# Design review: a minibinder for the B12-binding domain of human methionine synthase

This site on the B12-binding domain of human methionine synthase posed a problem of mixed chemistry. A binder had to cover a helical surface bearing isoleucine, valine and cysteine, and fit against neighbouring strands and loops rich in glycine. It also had to accommodate the asparagines, aspartates and serines among them, which are costly to bury without a hydrogen-bond partner.

Target sequence: QGTIVLATVKGDVHDIGKNIVGVVLGCNNFRVIDLGVMTPCDKILKAALDHKADIIGLSGLITPSLDEMIFVAKEMERLAIRIPLLIGGATTSKTHTAVKIAPRYSAPVIHVLDASKSVVVCSQLLDENLKDEYFE

Starting binder sequence: SLYARRRLAMAKRKAENILKALKQLLRQQKRKVEGGEKMSQEAKEFVAAMERLKGQAEEALRRNDAAMIERVIEEFKRAVERFPSLLRW

Predicted starting complex, target first:
């Protein structure tokens, strides 16, 4: 299966929905590393590299969390990390993700609103990773 | 067999995680209702399904019954698919 790092971004403490996503992903045989809440960028990226994460998922339900998600994407780009990034949270939108986050990062940035969609998206992203690895 | 024991241990961990998440979710819903939030019919159905599943998970884990535990896992996955708008992250 794949390894997925989940975190609620720095400054945000909301985790009930993220915990459900993590449990659903685990029930679908993904290895989930859940870093909890108020997770600073450097901790997210260190955990992702240490666990060889295939996907990083960011949760945040308050407006400042949107800015932190942008910062995380920019740091990943600066550090030449190319792990696909999932953007969650009830206050996020597909438009905000496409306009504010995705232009900062050259690997996939996918807005994912709910737990069931997260399974489909993660499966598709891992299938693309396996295809790339298989073909070099 | 060792394979069966390992598979049961993995399933138990999944069911324990489900139970923990259901407890958190039901506590949040209770606080919303106590704060005056009215429940839609969909929300009432969701809470009823989650309460039933919580009870099933508790019983399955208490009995350490592999078939019951696997059923809890599958029913949880189905319930998440039934109520996507109520499970945002």
């Amino acid at each position: 299966q794949g390894t997925i790092v989940l975190a609620t971004v720095k400054g945000d403490v909301h985790d009930i929905g993220k915990n459900i996503v993590g449990v659903v992903l685990g029930c679908n045989n993904f290895r989930v590393i859940d870093l909890g809440v108020m997770t600073p960028c450097d901790k997210i990226l260190k955990a992702a590299l240490d666990h060889k994460a295939d996907i990083i998922g960011l949760s945040g339900l308050i407006t400042p969390s949107l800015d932190e998600m942008i910062f995380v994407a920019k740091e990943m780009e600066r550090l030449a990390i190319r792990i696909p990034l999932l953007i969650g949270g009830a206050t996020t939108s597909k438009t905000h993700t496409a306009v504010k986050i995705a232009p900062r990062y050259s690997a996939p940035v996918i807005h994912v609103l709910d737990a069931s969609k997260s399974v489909v998206v993660c499966s598709q992203l891992l299938d693309e990773n396996l295809k790339d690895e298989y073909f070099e | 067999s060792l394979y069966a024991r390992r598979r049961l241990a993995m399933a138990k961990r999944k069911a324990e995680n489900i139970l923990k998440a259901l407890k958190q979710l039901l506590r949040q819903q209770k606080r919303k209702v106590e704060g005056g939030e009215k429940m839609s019919q969909e929300a009432k159905e969701f809470v009823a399904a989650m309460e039933r599943l919580k009870g099933q998970a508790e019983e399955a884990l208490r009995r350490n019954d592999a078939a019951m535990i696997e059923r809890v896992i599958e029913e949880f996955k189905r319930a998440v698919e039934r109520f996507p708008s109520l499970l945002r992250w």

The 89-residue binder began with helices 1 and 3 against the target helix running from I16 to N28, while its C-terminal tail placed W89 against the target's strands. All structures and all shifts in binding described here came from computation, not from experiment. Each candidate was compared with its parent sequence, the best design at that point.

## The periphery of helices 2 and 3

The mutation E75N left predicted binding about where it was. Neither glutamate nor asparagine at this helix 3 position made lasting contact with the target, which may be why removing the charge mattered little. Elsewhere, binder K77 gained a hydrogen bond to the backbone of target C27, while binder Q24 lost one to target N19. The mutation was not kept.

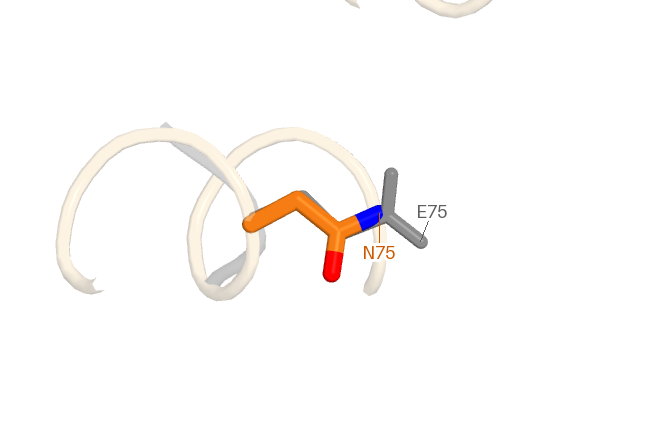
Binder mutation E75N, with the old side chain gray and the new one orange; target residues, blue in close-ups, are too distant to appear here. Only one of the repeated predictions is pictured each time, with dashes for its possible hydrogen bonds; the text follows the consensus of the predictions, so the two can differ.

A49E, in helix 2, underperformed in silico and was dropped. Neither residue engaged the target directly. Although new contacts formed elsewhere, binder N17 and I18 lost their packing against target V23, and binder I73 came away from target C27. A larger, charged side chain may have disturbed how the helices sat together.

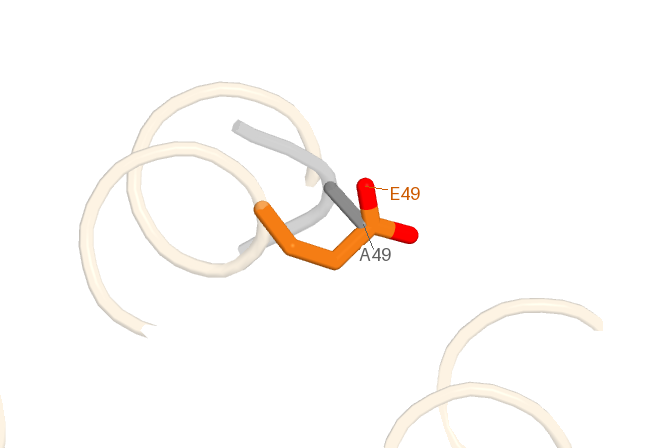
Binder mutation A49E, with no target residue near enough to draw.

With E81H, the modelled interaction was essentially unchanged. This helix 3 position only grazed target S116, whether it held glutamate or histidine, so it probably lay too near the rim for the difference to count. The starting design remained the parent sequence.

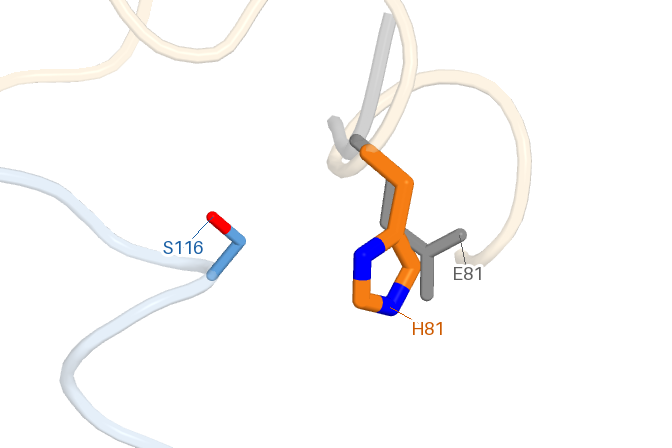
Binder mutation E81H beside target S116.

## Helix 1 and the supporting scaffold

I18V was predicted to improve binding and was carried forward. In helix 1, isoleucine had rested against target V23 and C27, whereas valine, one carbon smaller, only brushed them. Binder A21 now reached target V23 and binder F76 reached target C27, though some contacts were lost, including the hydrogen bond from binder Q24 to target N19. The smaller side chain may have let its neighbours settle closer to the target helix.

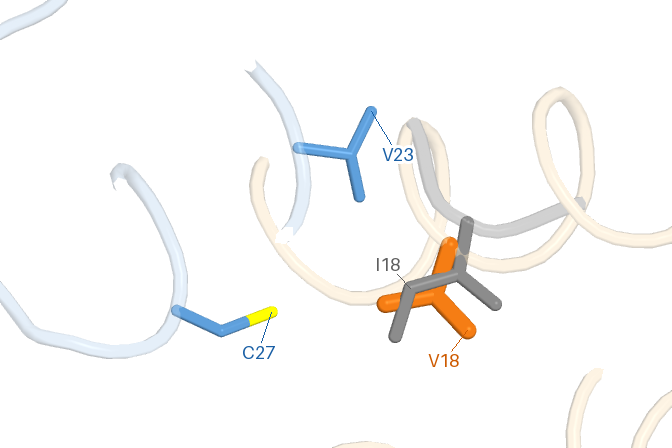
Binder mutation I18V with target V23 and C27.

The modelled interaction got weaker with A57V, which was discarded. This helix 2 position had no persistent target contact in either form. Binder K14 and Q24 gained hydrogen bonds, but binder N17 and A21 left target V23, and binder F76 left target C27. Valine is bulkier than alanine and less suited to a helix, so a change in the scaffold is a plausible cause.

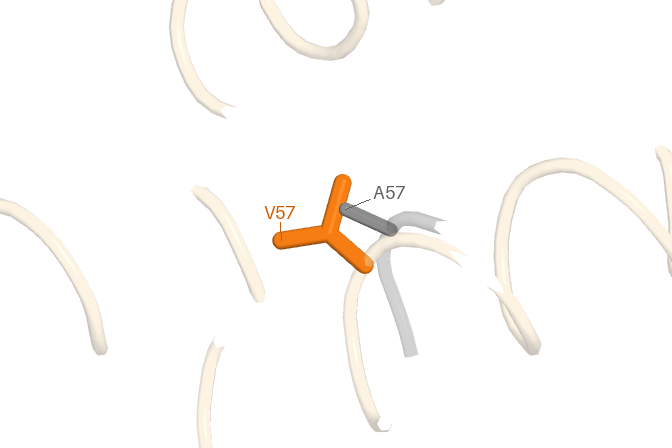
Binder mutation A57V, with no target residue within drawing range.

The A21L candidate outperformed its parent in silico and replaced it. Alanine at this helix 1 position had touched only target V23, while leucine spread across target N19, I20 and V23. Binder Q24 also formed hydrogen bonds to target D15 and N19. Leucine favours helices and offers more nonpolar surface, and it probably filled space that alanine had left open over the target's aliphatic side chains.

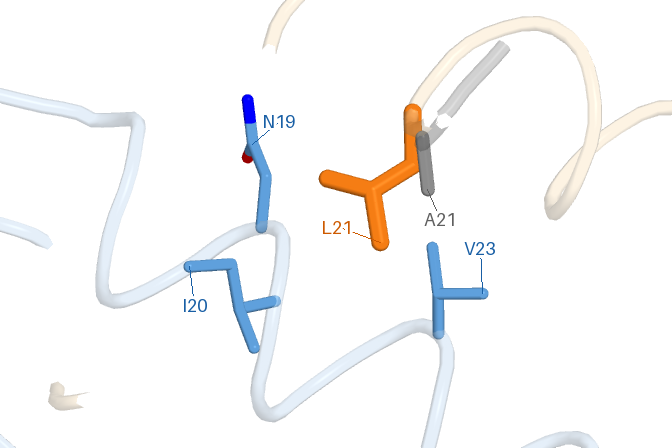
Binder mutation A21L with target N19, I20 and V23.

## The C-terminal tail and helix 1

Q28H/L86F/L87M made the modelled interaction slightly stronger, and all three mutations entered the parent sequence. In helix 1, histidine kept the contact that glutamine had made with target I16. In the tail, binder F86 skimmed target I20, where leucine had made no regular contact. Binder M87, like the leucine before it, lay against target I20 and shared a backbone hydrogen bond with target A115. Binder R88 gained a salt bridge to target D114. That bridge or fuller coverage of target I20 might have helped, but the small gain could not be assigned to any one mutation.

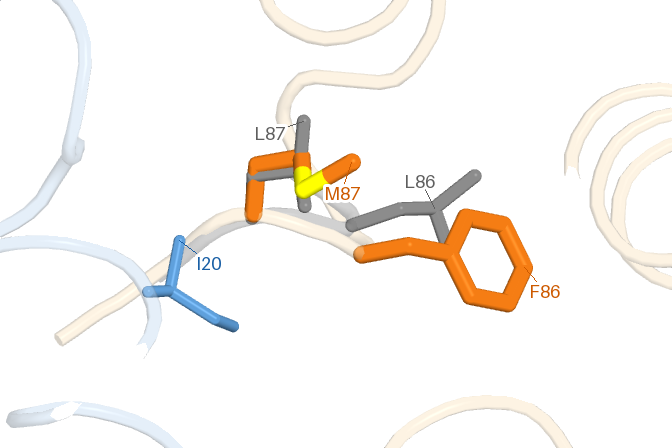
Binder mutations L87M and L86F with target I20.

W89F scored about level with its parent in silico, so tryptophan stayed. At the end of the tail, tryptophan had occupied a pocket lined by target residues including L6, V21, G57, L86, G88 and V112, and had hydrogen-bonded to target S59. Phenylalanine lost that bond and the reach to target L6. It retained much of the packing, however, and added contact with target I87 and a backbone hydrogen bond to target G89. The pocket appeared to accept either aromatic side chain.

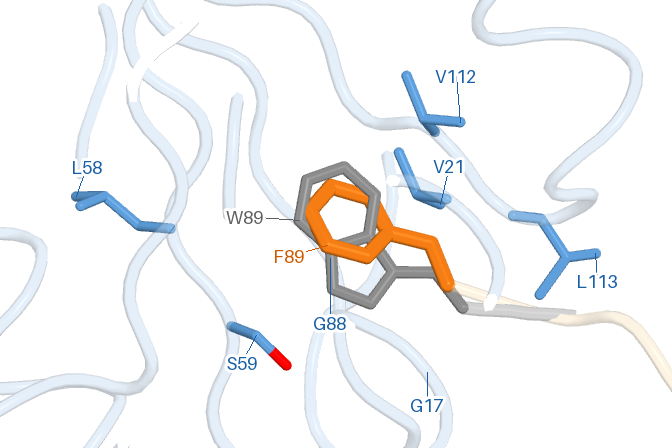
Binder mutation W89F among target G17, V21, L58, S59, G88, V112 and L113.

L21H was predicted to impair binding severely and was rejected. Leucine had covered target N19, I20 and V23, but with histidine the binder could not be placed reliably on the target, leaving no new contacts to interpret. A likely reason is that the polar imidazole ring was costly to bury against a largely nonpolar patch.

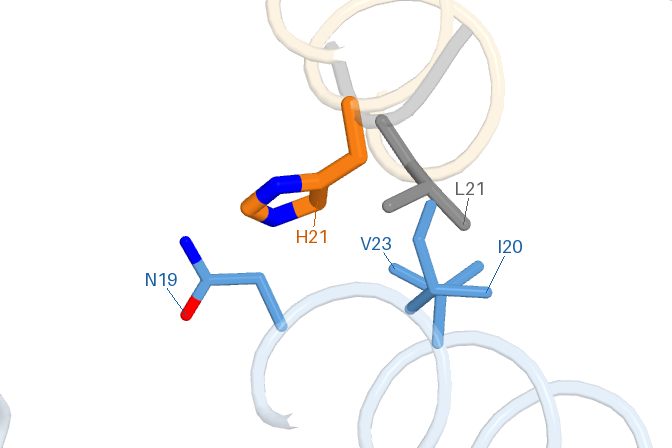
Binder mutation L21H with target N19, I20 and V23.

R88V made no appreciable difference to predicted binding and was not adopted. Arginine in the tail had leaned on target L113 and paired with the charge of target D114, whereas valine made only glancing contact with these and with target G17 and I20. Binder E81 meanwhile gained a hydrogen bond to target S116. The salt bridge seemed dispensable, as is common where water competes for both charges.

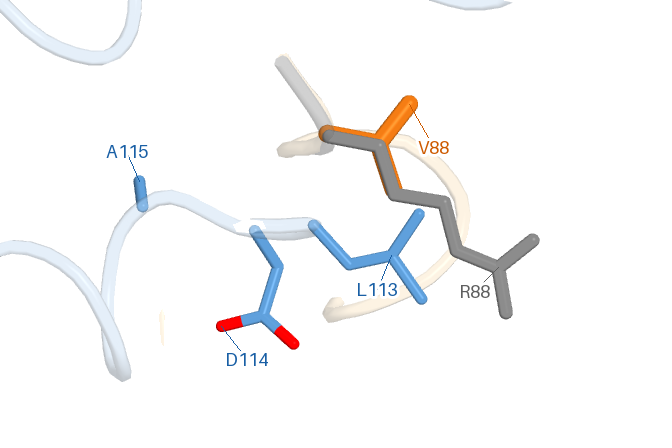
Binder mutation R88V near target L113, D114 and A115.

## The helical bundle and the terminal pocket

K77V was also neutral in silico, and the parent sequence stood. Lysine in helix 3 had lain against target C27, which the shorter valine scarcely reached. Binder K14 lost its contact with that cysteine too, but binder I73 and F76 still covered it, which may explain the tolerance.

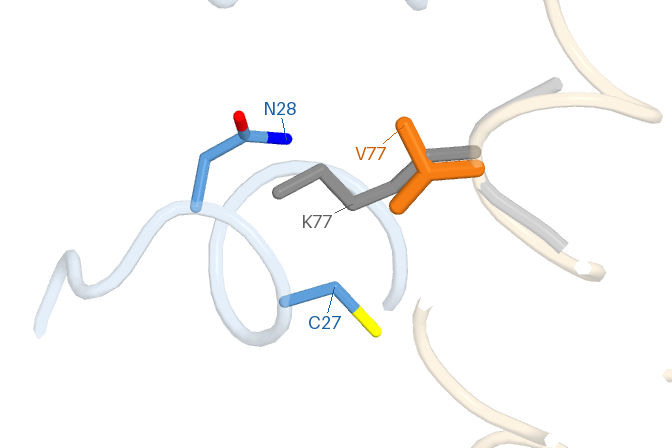
Binder mutation K77V beside target C27 and N28.

The V18M/H28K/W89L candidate weakened the modelled interaction and was set aside. In helix 1, methionine met target V23 only lightly where valine had been packed against it, and lysine preserved histidine's contact with target I16. In the pocket, leucine still touched target V21, G88 and V112 and kept the backbone hydrogen bond to target L113, but it no longer reached target L6, G57, S59 or L86. The salt bridge from binder R88 also disappeared. An underfilled pocket is a reasonable inference, although none of these mutations was tested alone.

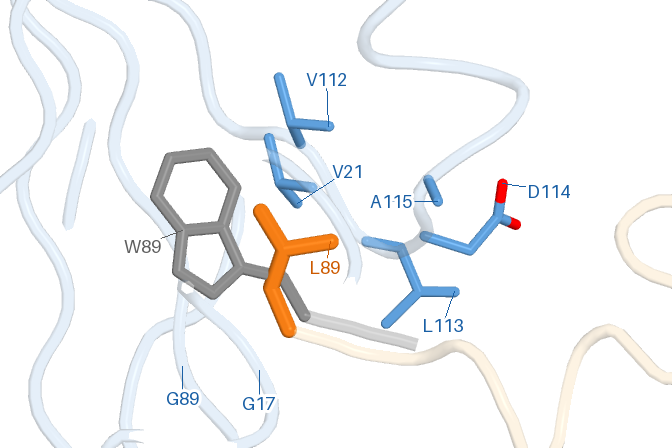
Binder mutation W89L among target G17, V21, G89, V112, L113, D114 and A115.

Predicted binding held steady with E51L, which was not retained. Neither side chain at this helix 2 position engaged the target, and the only contact to change was a new one between binder W89 and target I87. Exchanging charge for nonpolar surface here apparently had little bearing on the interface.

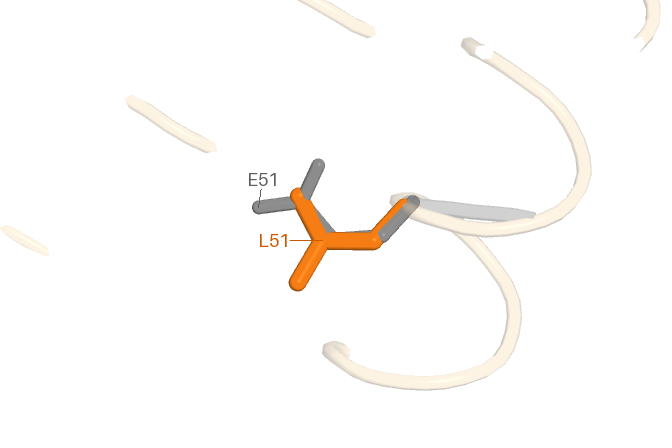
Binder mutation E51L, with no target residue close enough to show.

F76W performed much like its parent in silico, so phenylalanine remained. Both rings, projecting from helix 3, covered target V23, V24 and C27. The larger indole found no additional partner, suggesting that phenylalanine already covered the useful nonpolar surface.

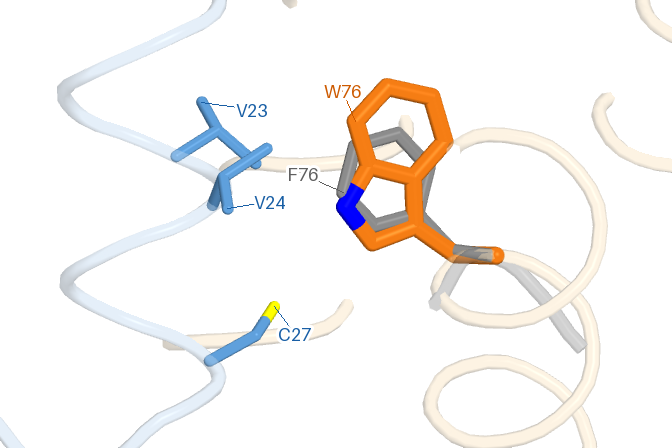
Binder mutation F76W with target V23, V24 and C27.

L21W underperformed in silico and was not carried forward. Tryptophan kept leucine's contacts with target N19 and I20 and added a hydrogen bond to the backbone of target I16, but it lost target V23. Binder L25 also came off target I20, and binder V80 off target V24 and S116. The bulky ring may have shifted both contacting helices, at a cost that new hydrogen bonding did not repay.

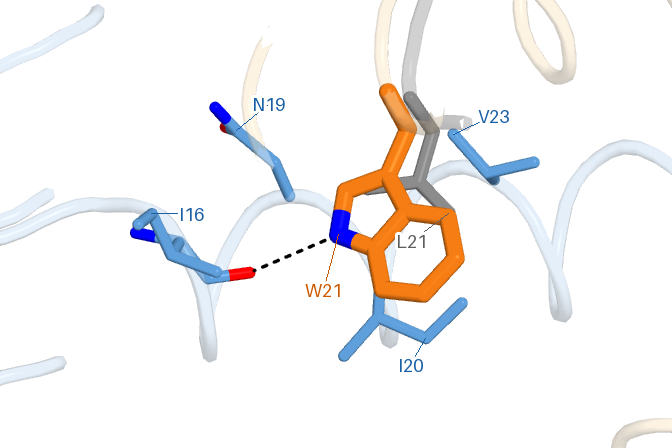
Binder mutation L21W with target I16, N19, I20 and V23.

## The interface as a whole

The best design carried I18V/A21L/Q28H/L86F/L87M. It far outperformed the starting design in silico, and its interface was predicted with confidence.

Final binder sequence: SLYARRRLAMAKRKAENVLKLLKQLLRHQKRKVEGGEKMSQEAKEFVAAMERLKGQAEEALRRNDAAMIERVIEEFKRAVERFPSFMRW

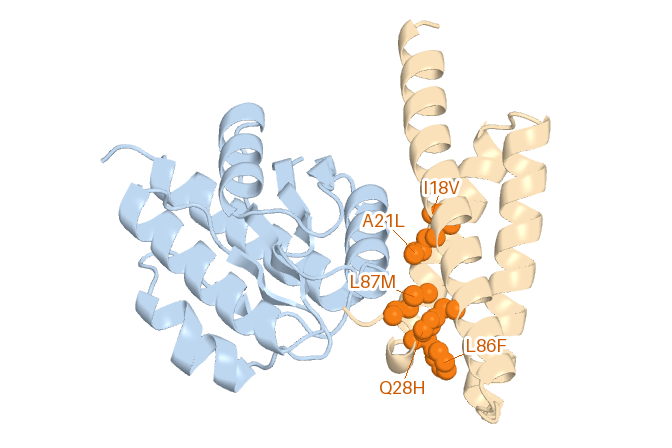
The final complex, with the target pale blue, the binder pale orange and the side chains that differ from the start as orange spheres.

The predictions favoured a binder that laid close-fitting nonpolar side chains along the target helix. Binder position 21 showed the clearest preference: leucine, spanning target N19, I20 and V23, did better than small alanine or bulky tryptophan, and far better than polar histidine. Valine was preferred to isoleucine at binder position 18, and either phenylalanine or tryptophan served at position 76. Around this core, binder K14 and Q24 supplied hydrogen bonds to the target's polar rim.

In the tail, the models supported an aromatic residue at binder position 89 to fill the pocket, a nonpolar one at position 87 over target I20, and backbone hydrogen bonds to target L113 and A115. Binder positions 51, 75, 77, 81 and 88 tolerated the substitutions tried but gained nothing from them. The predictions argued against polar or oversized rings at binder position 21, against glutamate at 49 or valine at 57 in place of the helix 2 alanines, and, less certainly, against shrinking the terminal aromatic residue to leucine.